The target is an Ig-like domain from Fontimonas thermophila: MSRWRLEVPTRIFDFTDAEILGLRVTPERSELFYPDTLQLQAFGWFEDGYERPVRRDVTWTSLDADLVSVATAGSEIGKVTPQGAEGLATVRATARNTEGELKADADIRVYRP

The starting binder is a nanobody, numbered sequentially along its chain: DVQLVESGGGVVQPGGSLRLSCVASGYTSSIKLIGWYRQAPGKEREKVAHIYSSGITKYADSAKGRFTISRDESKNTVYLQMNSLRPEDTAAYYCRAVTLVPPRVYWGQGTLVTVSS

Computed backbone of the complex, before any changes:
Amino acid sequence: MSRWRLEVPTRIFDFTDAEILGLRVTPERSELFYPDTLQLQAFGWFEDGYERPVRRDVTWTSLDADLVSVATAGSEIGKVTPQGAEGLATVRATARNTEGELKADADIRVYRP
Amino acid sequence: DVQLVESGGGVVQPGGSLRLSCVASGYTSSIKLIGWYRQAPGKEREKVAHIYSSGITKYADSAKGRFTISRDESKNTVYLQMNSLRPEDTAAYYCRAVTLVPPRVYWGQGTLVTVSS
């Protein structure tokens, strides 16, 4: 592993000028069986014409906190943990650009065996 | 698909003005972002200005205060008004559009701007 490779690939000059134009979450629909967890990923479509994973510039929110929680920071950001009840839960990723807020939802059917 | 055709390039003296036009056709309702890039001889292509479908505009530092991007939706046309032109503005100017559904990038074939006495 070379130090110059880490510096060159991580220079984000193009990325600081490239705005996010669209946001999506994968998987978009899932089944989740208590007590298993589910790792969500957010992807941004950027004005430079590329899609890539986004982590630090995305905010995660559970819209159904009684059904699932979602990790909002750290190495497990985007990890969904069921809370014990069954139902249909929505977890939302949010990003911002010059035009405002972008949202993408994951729908998760939670089962309790 | 989207097609882009630029016009309005030419030769102008320093301090002069030009207005570039980019006419979009095809599936233009899918355009999220449209604007202008330029490439001078021996240099990399660089962003000049763009306008979002919402009407919000952004400019490169080199263009701020001198160039104005605008749009006429009825004509599917984006304009770049270039004032106070300098020799370093000499370049091929390209129209570029970005769509989201499907996610695509489209380029025009370019129009040449030469700023010289």

All structures and binding outcomes here are computed predictions, with no experiment behind them.

## Design 1

The binder's Tyr52, in CDR2, hydrogen-bonds to target Glu19 and rests against Leu21 and Glu99. In CDR3, Arg96 bonds to the backbone of target Glu47, and Val98 lies against target Leu21 and Trp45. What is your call on Tyr52Phe, Arg96Tyr and Val98Glu together: keep, cut or indifferent?

Cut; predicted binding worsens, and no reliable docking emerges. Removing a hydroxyl and a positive charge while placing an acid beside hydrophobic residues could each do harm, but their effects cannot be separated.

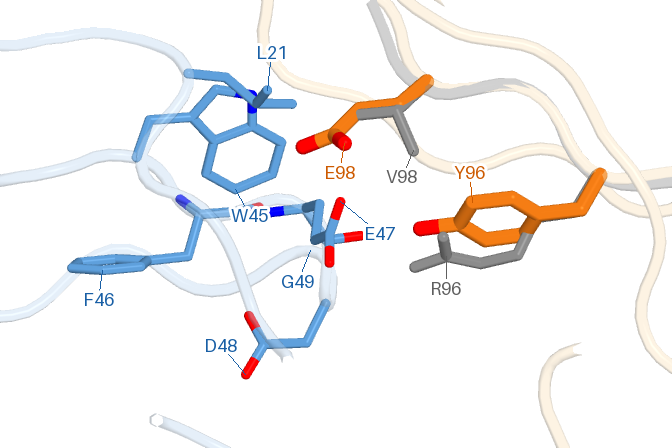
Val98Glu and Arg96Tyr overlaid on the earlier pose near target Leu21, Trp45 and Glu47, with old side chains gray, new ones orange and target residues blue. The close-ups each come from a single predicted structure, whose polar contacts are dashed; the text goes by what most predictions agree on, which may be fewer bonds.

## Design 2

Binder Tyr52 reaches target Glu19, Leu21 and Glu99. If Tyr52Val alone is made, would you expect a stronger or weaker binder?

Weaker, by prediction. The complex cannot be modelled with confidence. Valine is short and branches close to the backbone, so it may fill the tyrosine's space poorly.

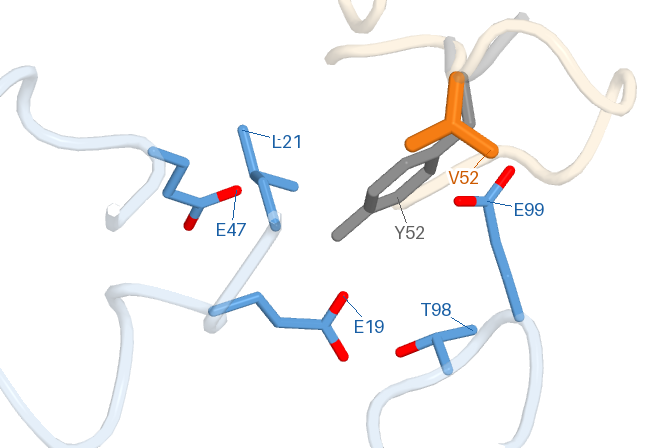
Tyr52Val overlaid on the earlier pose beside target Glu19, Leu21 and Glu99.

## Design 3

Binder Val98 sits against target Leu21 and Trp45. Following Val98Ala, how does binding compare with the baseline, still the starting sequence?

It is predicted to be comparable, and the baseline stays. The pose shifts, and alanine only grazes target Leu21. Valine's extra bulk apparently contributes little.

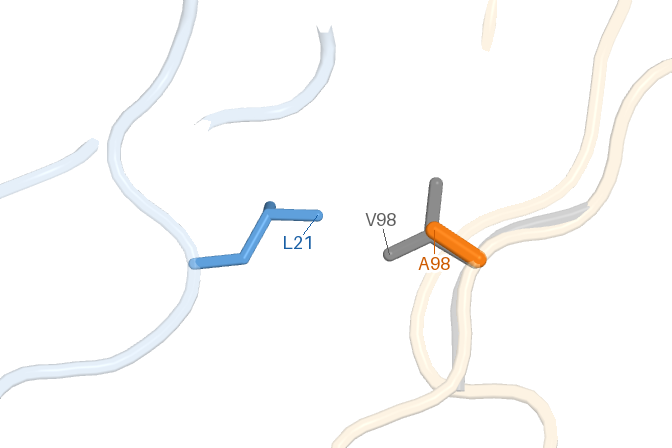
Val98Ala near target Leu21, with the old binder laid onto the new pose.

## Design 4

Binder Leu100, in CDR3, also contacts target Leu21 and Trp45. Would you label Leu100Arg a gain, a loss or neutral?

Neutral in the prediction, so it is not adopted. Arginine still lies against target Trp45, perhaps because its long side chain suits an aromatic face. The binder moves, losing the contacts of its Leu33 with target Leu21 and its Ile56 with target Thr98, plus the backbone hydrogen bond from its Thr99 to target Trp45. The contacts do not explain why this costs so little.

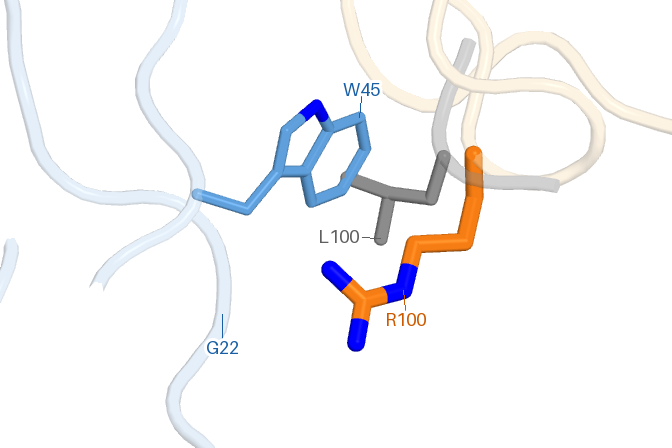
Leu100Arg beside target Gly22 and Trp45, with the old binder laid onto the new pose.

## Design 5

Binder Ile56, in CDR2, leans on target Thr98 and Glu99. In CDR3, Leu100 meets target Leu21 and Trp45, and Pro103 meets Trp45. Keep, cut or indifferent on Ile56Ser, Leu100Ile and Pro103Phe?

Keep; predicted binding improves, and this becomes the baseline. Ser56 only brushes target Glu99, Ile100 retains leucine's partners, and Phe103 spreads across target Trp45, Phe46, Gly49 and Tyr50. In the shifted pose, binder Tyr52 gains a hydrogen bond to target Glu47, while binder Val98 and Thr99 let go of target Trp45. A broad ring on an aromatic patch is a plausible benefit, though no substitution is isolated.

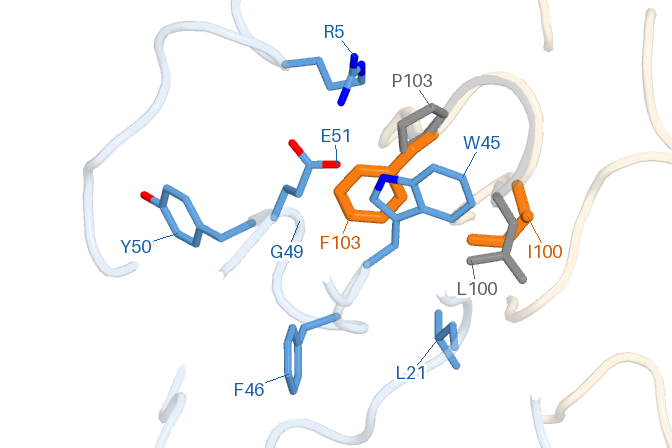
Pro103Phe and Leu100Ile near target Leu21, Trp45, Phe46 and Tyr50, with the old binder laid onto the new pose.

## Design 6

Binder Arg96 now touches target Phe13 and hydrogen-bonds to the backbone of Glu47 and Asp48. Would Arg96Tyr by itself give a stronger or weaker binder?

Weaker, as modelled. The pose shifts, tyrosine bonds to the backbone of target Glu47 and Gly49, and binder Arg45 takes up contact with target Phe13. Since hydrogen bonding persists, the likelier cost is the missing positive charge beside an acidic loop.

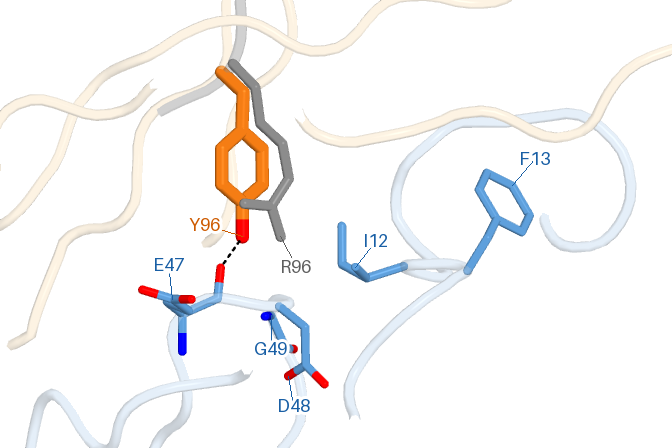
Arg96Tyr among target Phe13, Glu47, Asp48 and Gly49.

## Design 7

Binder Val105, late in CDR3, makes only glancing contact with target Gly49. After Val105Asp, how does binding compare with the baseline?

It is predicted to be far worse, with no dependable bound arrangement. Aspartate may be repelled by target Glu47 and Asp48, or it may disturb the shape of CDR3.

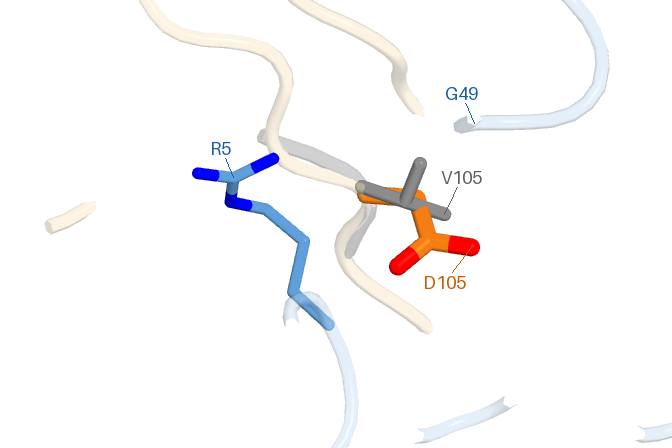
Val105Asp overlaid on the earlier pose near target Arg5 and Gly49.

## Design 8

Binder Lys58, in CDR2, forms a salt bridge with target Glu19. Is Lys58Ser a gain, a loss or neutral?

Neutral, by prediction, and lysine stays. Serine makes no lasting contact, and as the pose shifts, binder Tyr52 also loses its bond to target Glu19. These links seem dispensable, perhaps because water competes well for exposed polar groups.

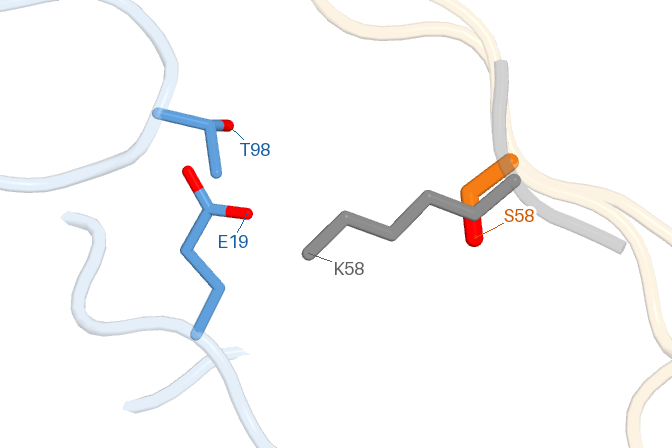
Lys58Ser near target Glu19 and Thr98.

## Design 9

Binder Tyr52 hydrogen-bonds to target Glu19 and Glu47 and contacts Leu21 and Glu99. Its CDR2 neighbor Ser54 touches and bonds to target Glu99. What is your call on Tyr52Leu with Ser54Gln?

Keep; predicted binding improves, making this the baseline. Leu52 rests on target Glu99, while Gln54 lies against it and forms a backbone hydrogen bond. With the pose shifted, binder Gly55 and Ser56 add backbone bonds to that glutamate, and Ser56 adds another through its side chain. The pair may let CDR2 settle around the acid, outweighing the lost tyrosine bonds.

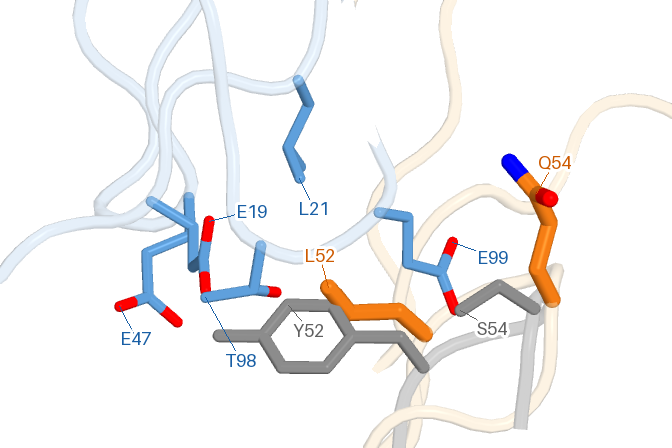
Tyr52Leu and Ser54Gln near target Glu19, Leu21, Glu47 and Glu99.

## Design 10

Binder Leu33, in CDR1, contacts target Leu21 and Glu47. Binder Lys58 skims target Asp17, and Val98 touches target Leu21. With Leu33Arg, Lys58Arg and Val98Trp, would you expect a stronger or weaker binder?

Much weaker, in the prediction, and no trustworthy pose is found. Two larger side chains may crowd target Leu21, though the blame cannot be assigned to any one substitution.

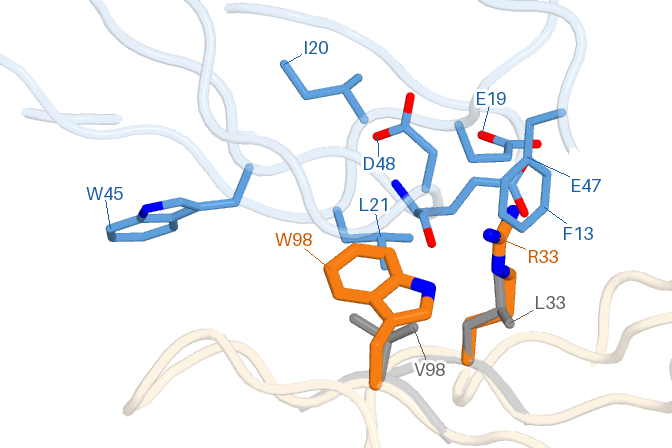
Leu33Arg and Val98Trp overlaid on the earlier pose near target Leu21, Trp45 and Glu47.

## Design 11

Binder Ser56 lies against target Glu99 and bonds to it through both backbone and side chain. Following Ser56Gly, how does the binder compare with the baseline?

It is predicted to bind far worse. Glycine only grazes target Thr98 and Glu99. Binder Lys58 regains its salt bridge with target Glu19, but binder Phe103 loses a contact with target Glu51. Removing the hydroxyl and loosening the backbone probably undoes the hold on target Glu99.

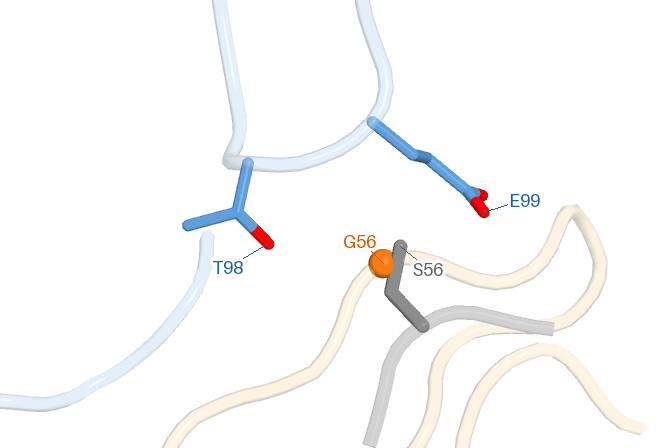
Ser56Gly beside target Thr98 and Glu99.

## Design 12

Binder Leu33 meets target Leu21 and Glu47, and Ser53, in CDR2, lightly touches target Glu99. Binder Arg96 contacts target Phe13 and bonds to the Glu47 backbone. How would you label Leu33Arg, Ser53Leu and Arg96Tyr together: gain, loss or neutral?

A large predicted loss, with the binder's placement left uncertain. Arg96Tyr is unfavorable alone in design 6, and Leu33Arg also appears in design 10, so both are suspects. The role of Ser53Leu is unknown.

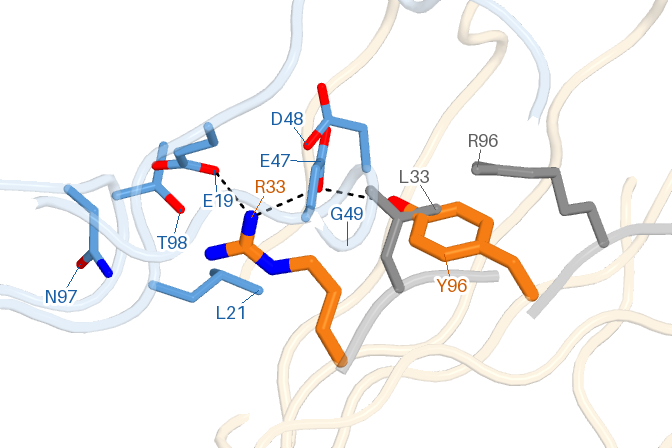
Leu33Arg and Arg96Tyr near target Leu21, Glu47 and Asp48.

## Design 13

Binder Leu52 rests on target Glu99, and Ile100 on target Leu21 and Trp45. Keep, cut or indifferent on Leu52Gln with Ile100Phe?

Cut; predicted binding falls sharply. Gln52 hydrogen-bonds to target Glu19 and Thr98 and touches Glu19 and Glu99, while Phe100 holds only target Trp45. Binder Lys32 loses target Leu21, and binder Phe103 loses target Glu51. The new polar bonds may not repay the poorer cover of Leu21, but either substitution could be responsible.

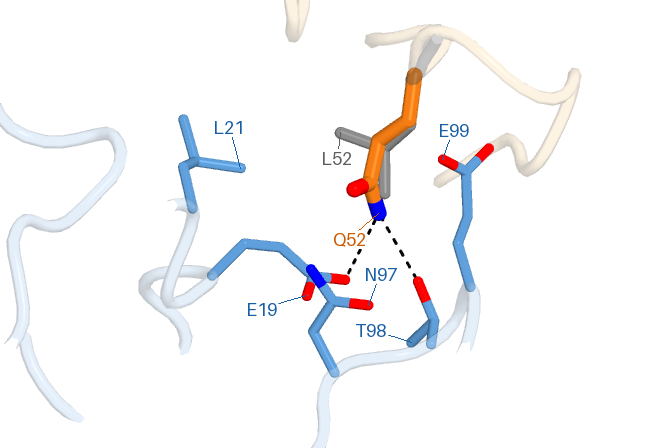
Leu52Gln near target Glu19, Thr98 and Glu99.

## Design 14

Binder Lys32, in CDR1, lies against target Leu21. If Lys32Leu is made, is the binder stronger or weaker?

Much weaker, as modelled. Leucine still touches target Leu21, but the pose shifts, bringing binder Leu33 and His50 onto target Glu19. Binder Ser56 loses its side-chain bond to target Glu99, while binder Ile100 and Phe103 lose target Leu21 and Glu51, respectively. Lysine's charge may help orient the binder on this acidic surface; in the starting design it pairs with target Glu99.

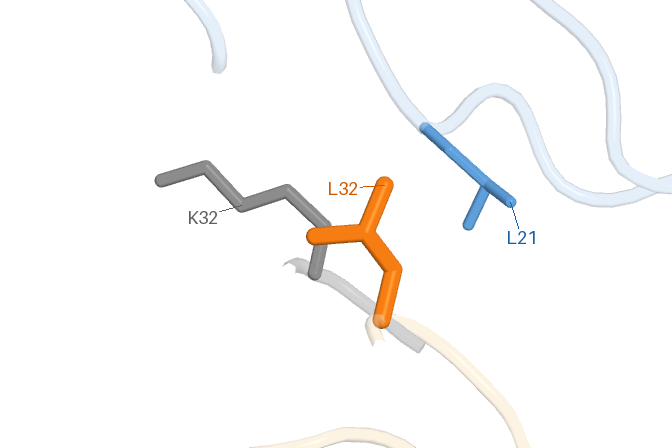
Lys32Leu beside target Leu21.

## Design 15

Binder His50, in CDR2, hydrogen-bonds to target Glu47, and Leu52 contacts target Glu99. After His50Asn and Leu52Ile, how does binding compare with the baseline?

It is predicted to be far worse. Asn50 scarcely reaches target Glu47, though Ile52 still meets Glu99. In the shifted pose, binder Tyr37 touches target Phe15 and binder Lys58 pairs with target Glu19, but binder Ser56 loses its side-chain bond to target Glu99. Asparagine's shorter reach or isoleucine's branching may unsettle CDR2.

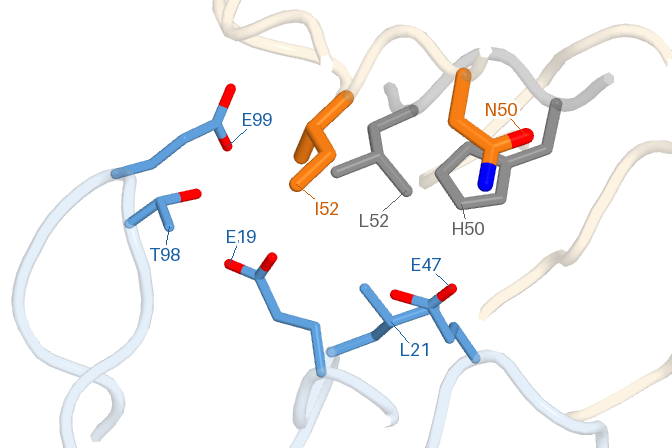
Leu52Ile and His50Asn near target Glu19, Glu47 and Glu99.

## Design 16

Binder Val101, in CDR3, has no persistent contact with the target. Would you label Val101Pro a gain, a loss or neutral?

A predicted gain, and it joins the baseline. Proline makes no steady contact either, so the contacts offer no explanation. It may stiffen the loop in a shape that presents binder Ile100 and Phe103 well.

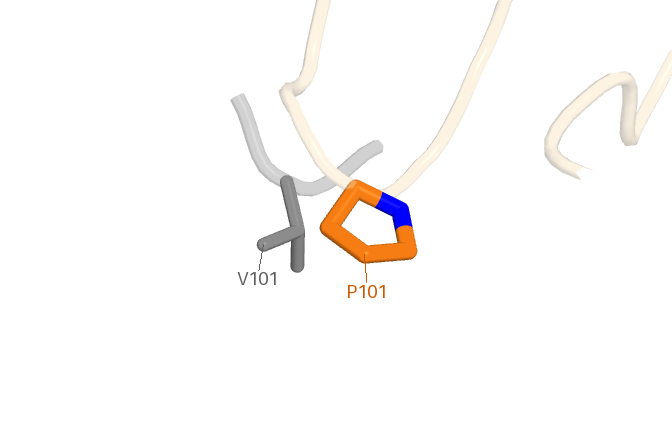
Val101Pro, with no target residue close enough to be drawn.

## Design 17

Binder Lys32 touches target Leu21, Leu33 touches target Leu21 and Glu47, and Leu52 now touches target Glu19 and Glu99. What is your call on Lys32Phe, Leu33Val and Leu52Ser?

Cut; predicted binding is far worse, and no credible docking results. Losing the charge at binder position 32 echoes design 14, and shrinking both leucines may leave gaps, but these effects are not separated.

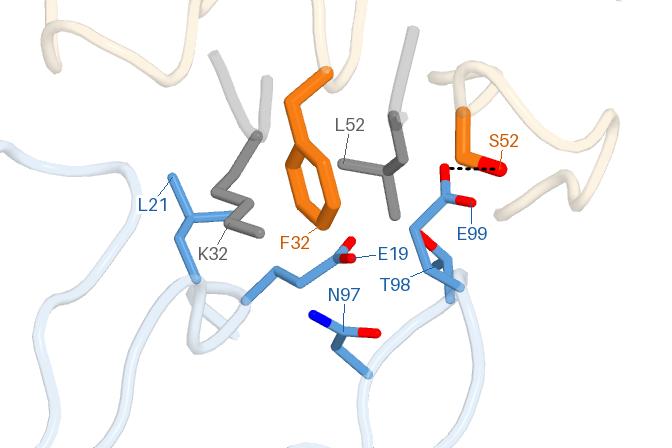
Lys32Phe and Leu52Ser near target Glu19, Leu21 and Glu99.

## What the predictions favor

The best binder is design 16, carrying Tyr52Leu, Ser54Gln, Ile56Ser, Leu100Ile, Val101Pro and Pro103Phe. Its interface is modelled with confidence, and it is predicted to bind far better than the start.

Its sequence is: DVQLVESGGGVVQPGGSLRLSCVASGYTSSIKLIGWYRQAPGKEREKVAHILSQGSTKYADSAKGRFTISRDESKNTVYLQMNSLRPEDTAAYYCRAVTIPPFRVYWGQGTLVTVSS

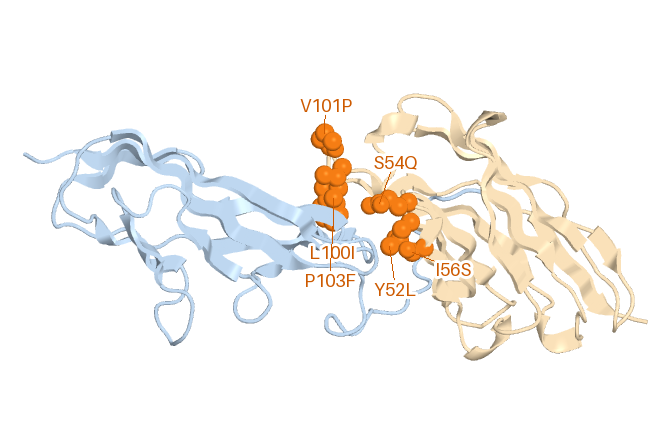
The final complex, with the target pale blue, the binder pale orange and side chains that differ from the start as orange spheres.

On the target's strands, the predictions favor covering Leu21 with the binder's Lys32, Leu33, Val98 and Ile100, and laying an aromatic ring at binder position 103 across target Trp45, Phe46, Gly49, Tyr50 and Glu51. Proline at binder position 101 helps without steady contact.

The target's acidic loops favor hydrogen-bond donors and positive charge. Binder residues 54 to 56 hold target Glu99, with serine strongly preferred to glycine at 56 and leucine at 52 doing well in company with Gln54. Binder His50, Arg96 and the framework's Lys47 engage target Glu47. In earlier baselines, alanine at binder position 98, arginine at 100 and serine at 58 make little difference.

The substitutions to avoid in the binder, each unfavorable alone in the predictions, are leucine at 32, valine at 52, glycine at 56, tyrosine at 96 and aspartate at 105. Bulky replacements around target Leu21 also look risky, though that evidence comes only from combinations.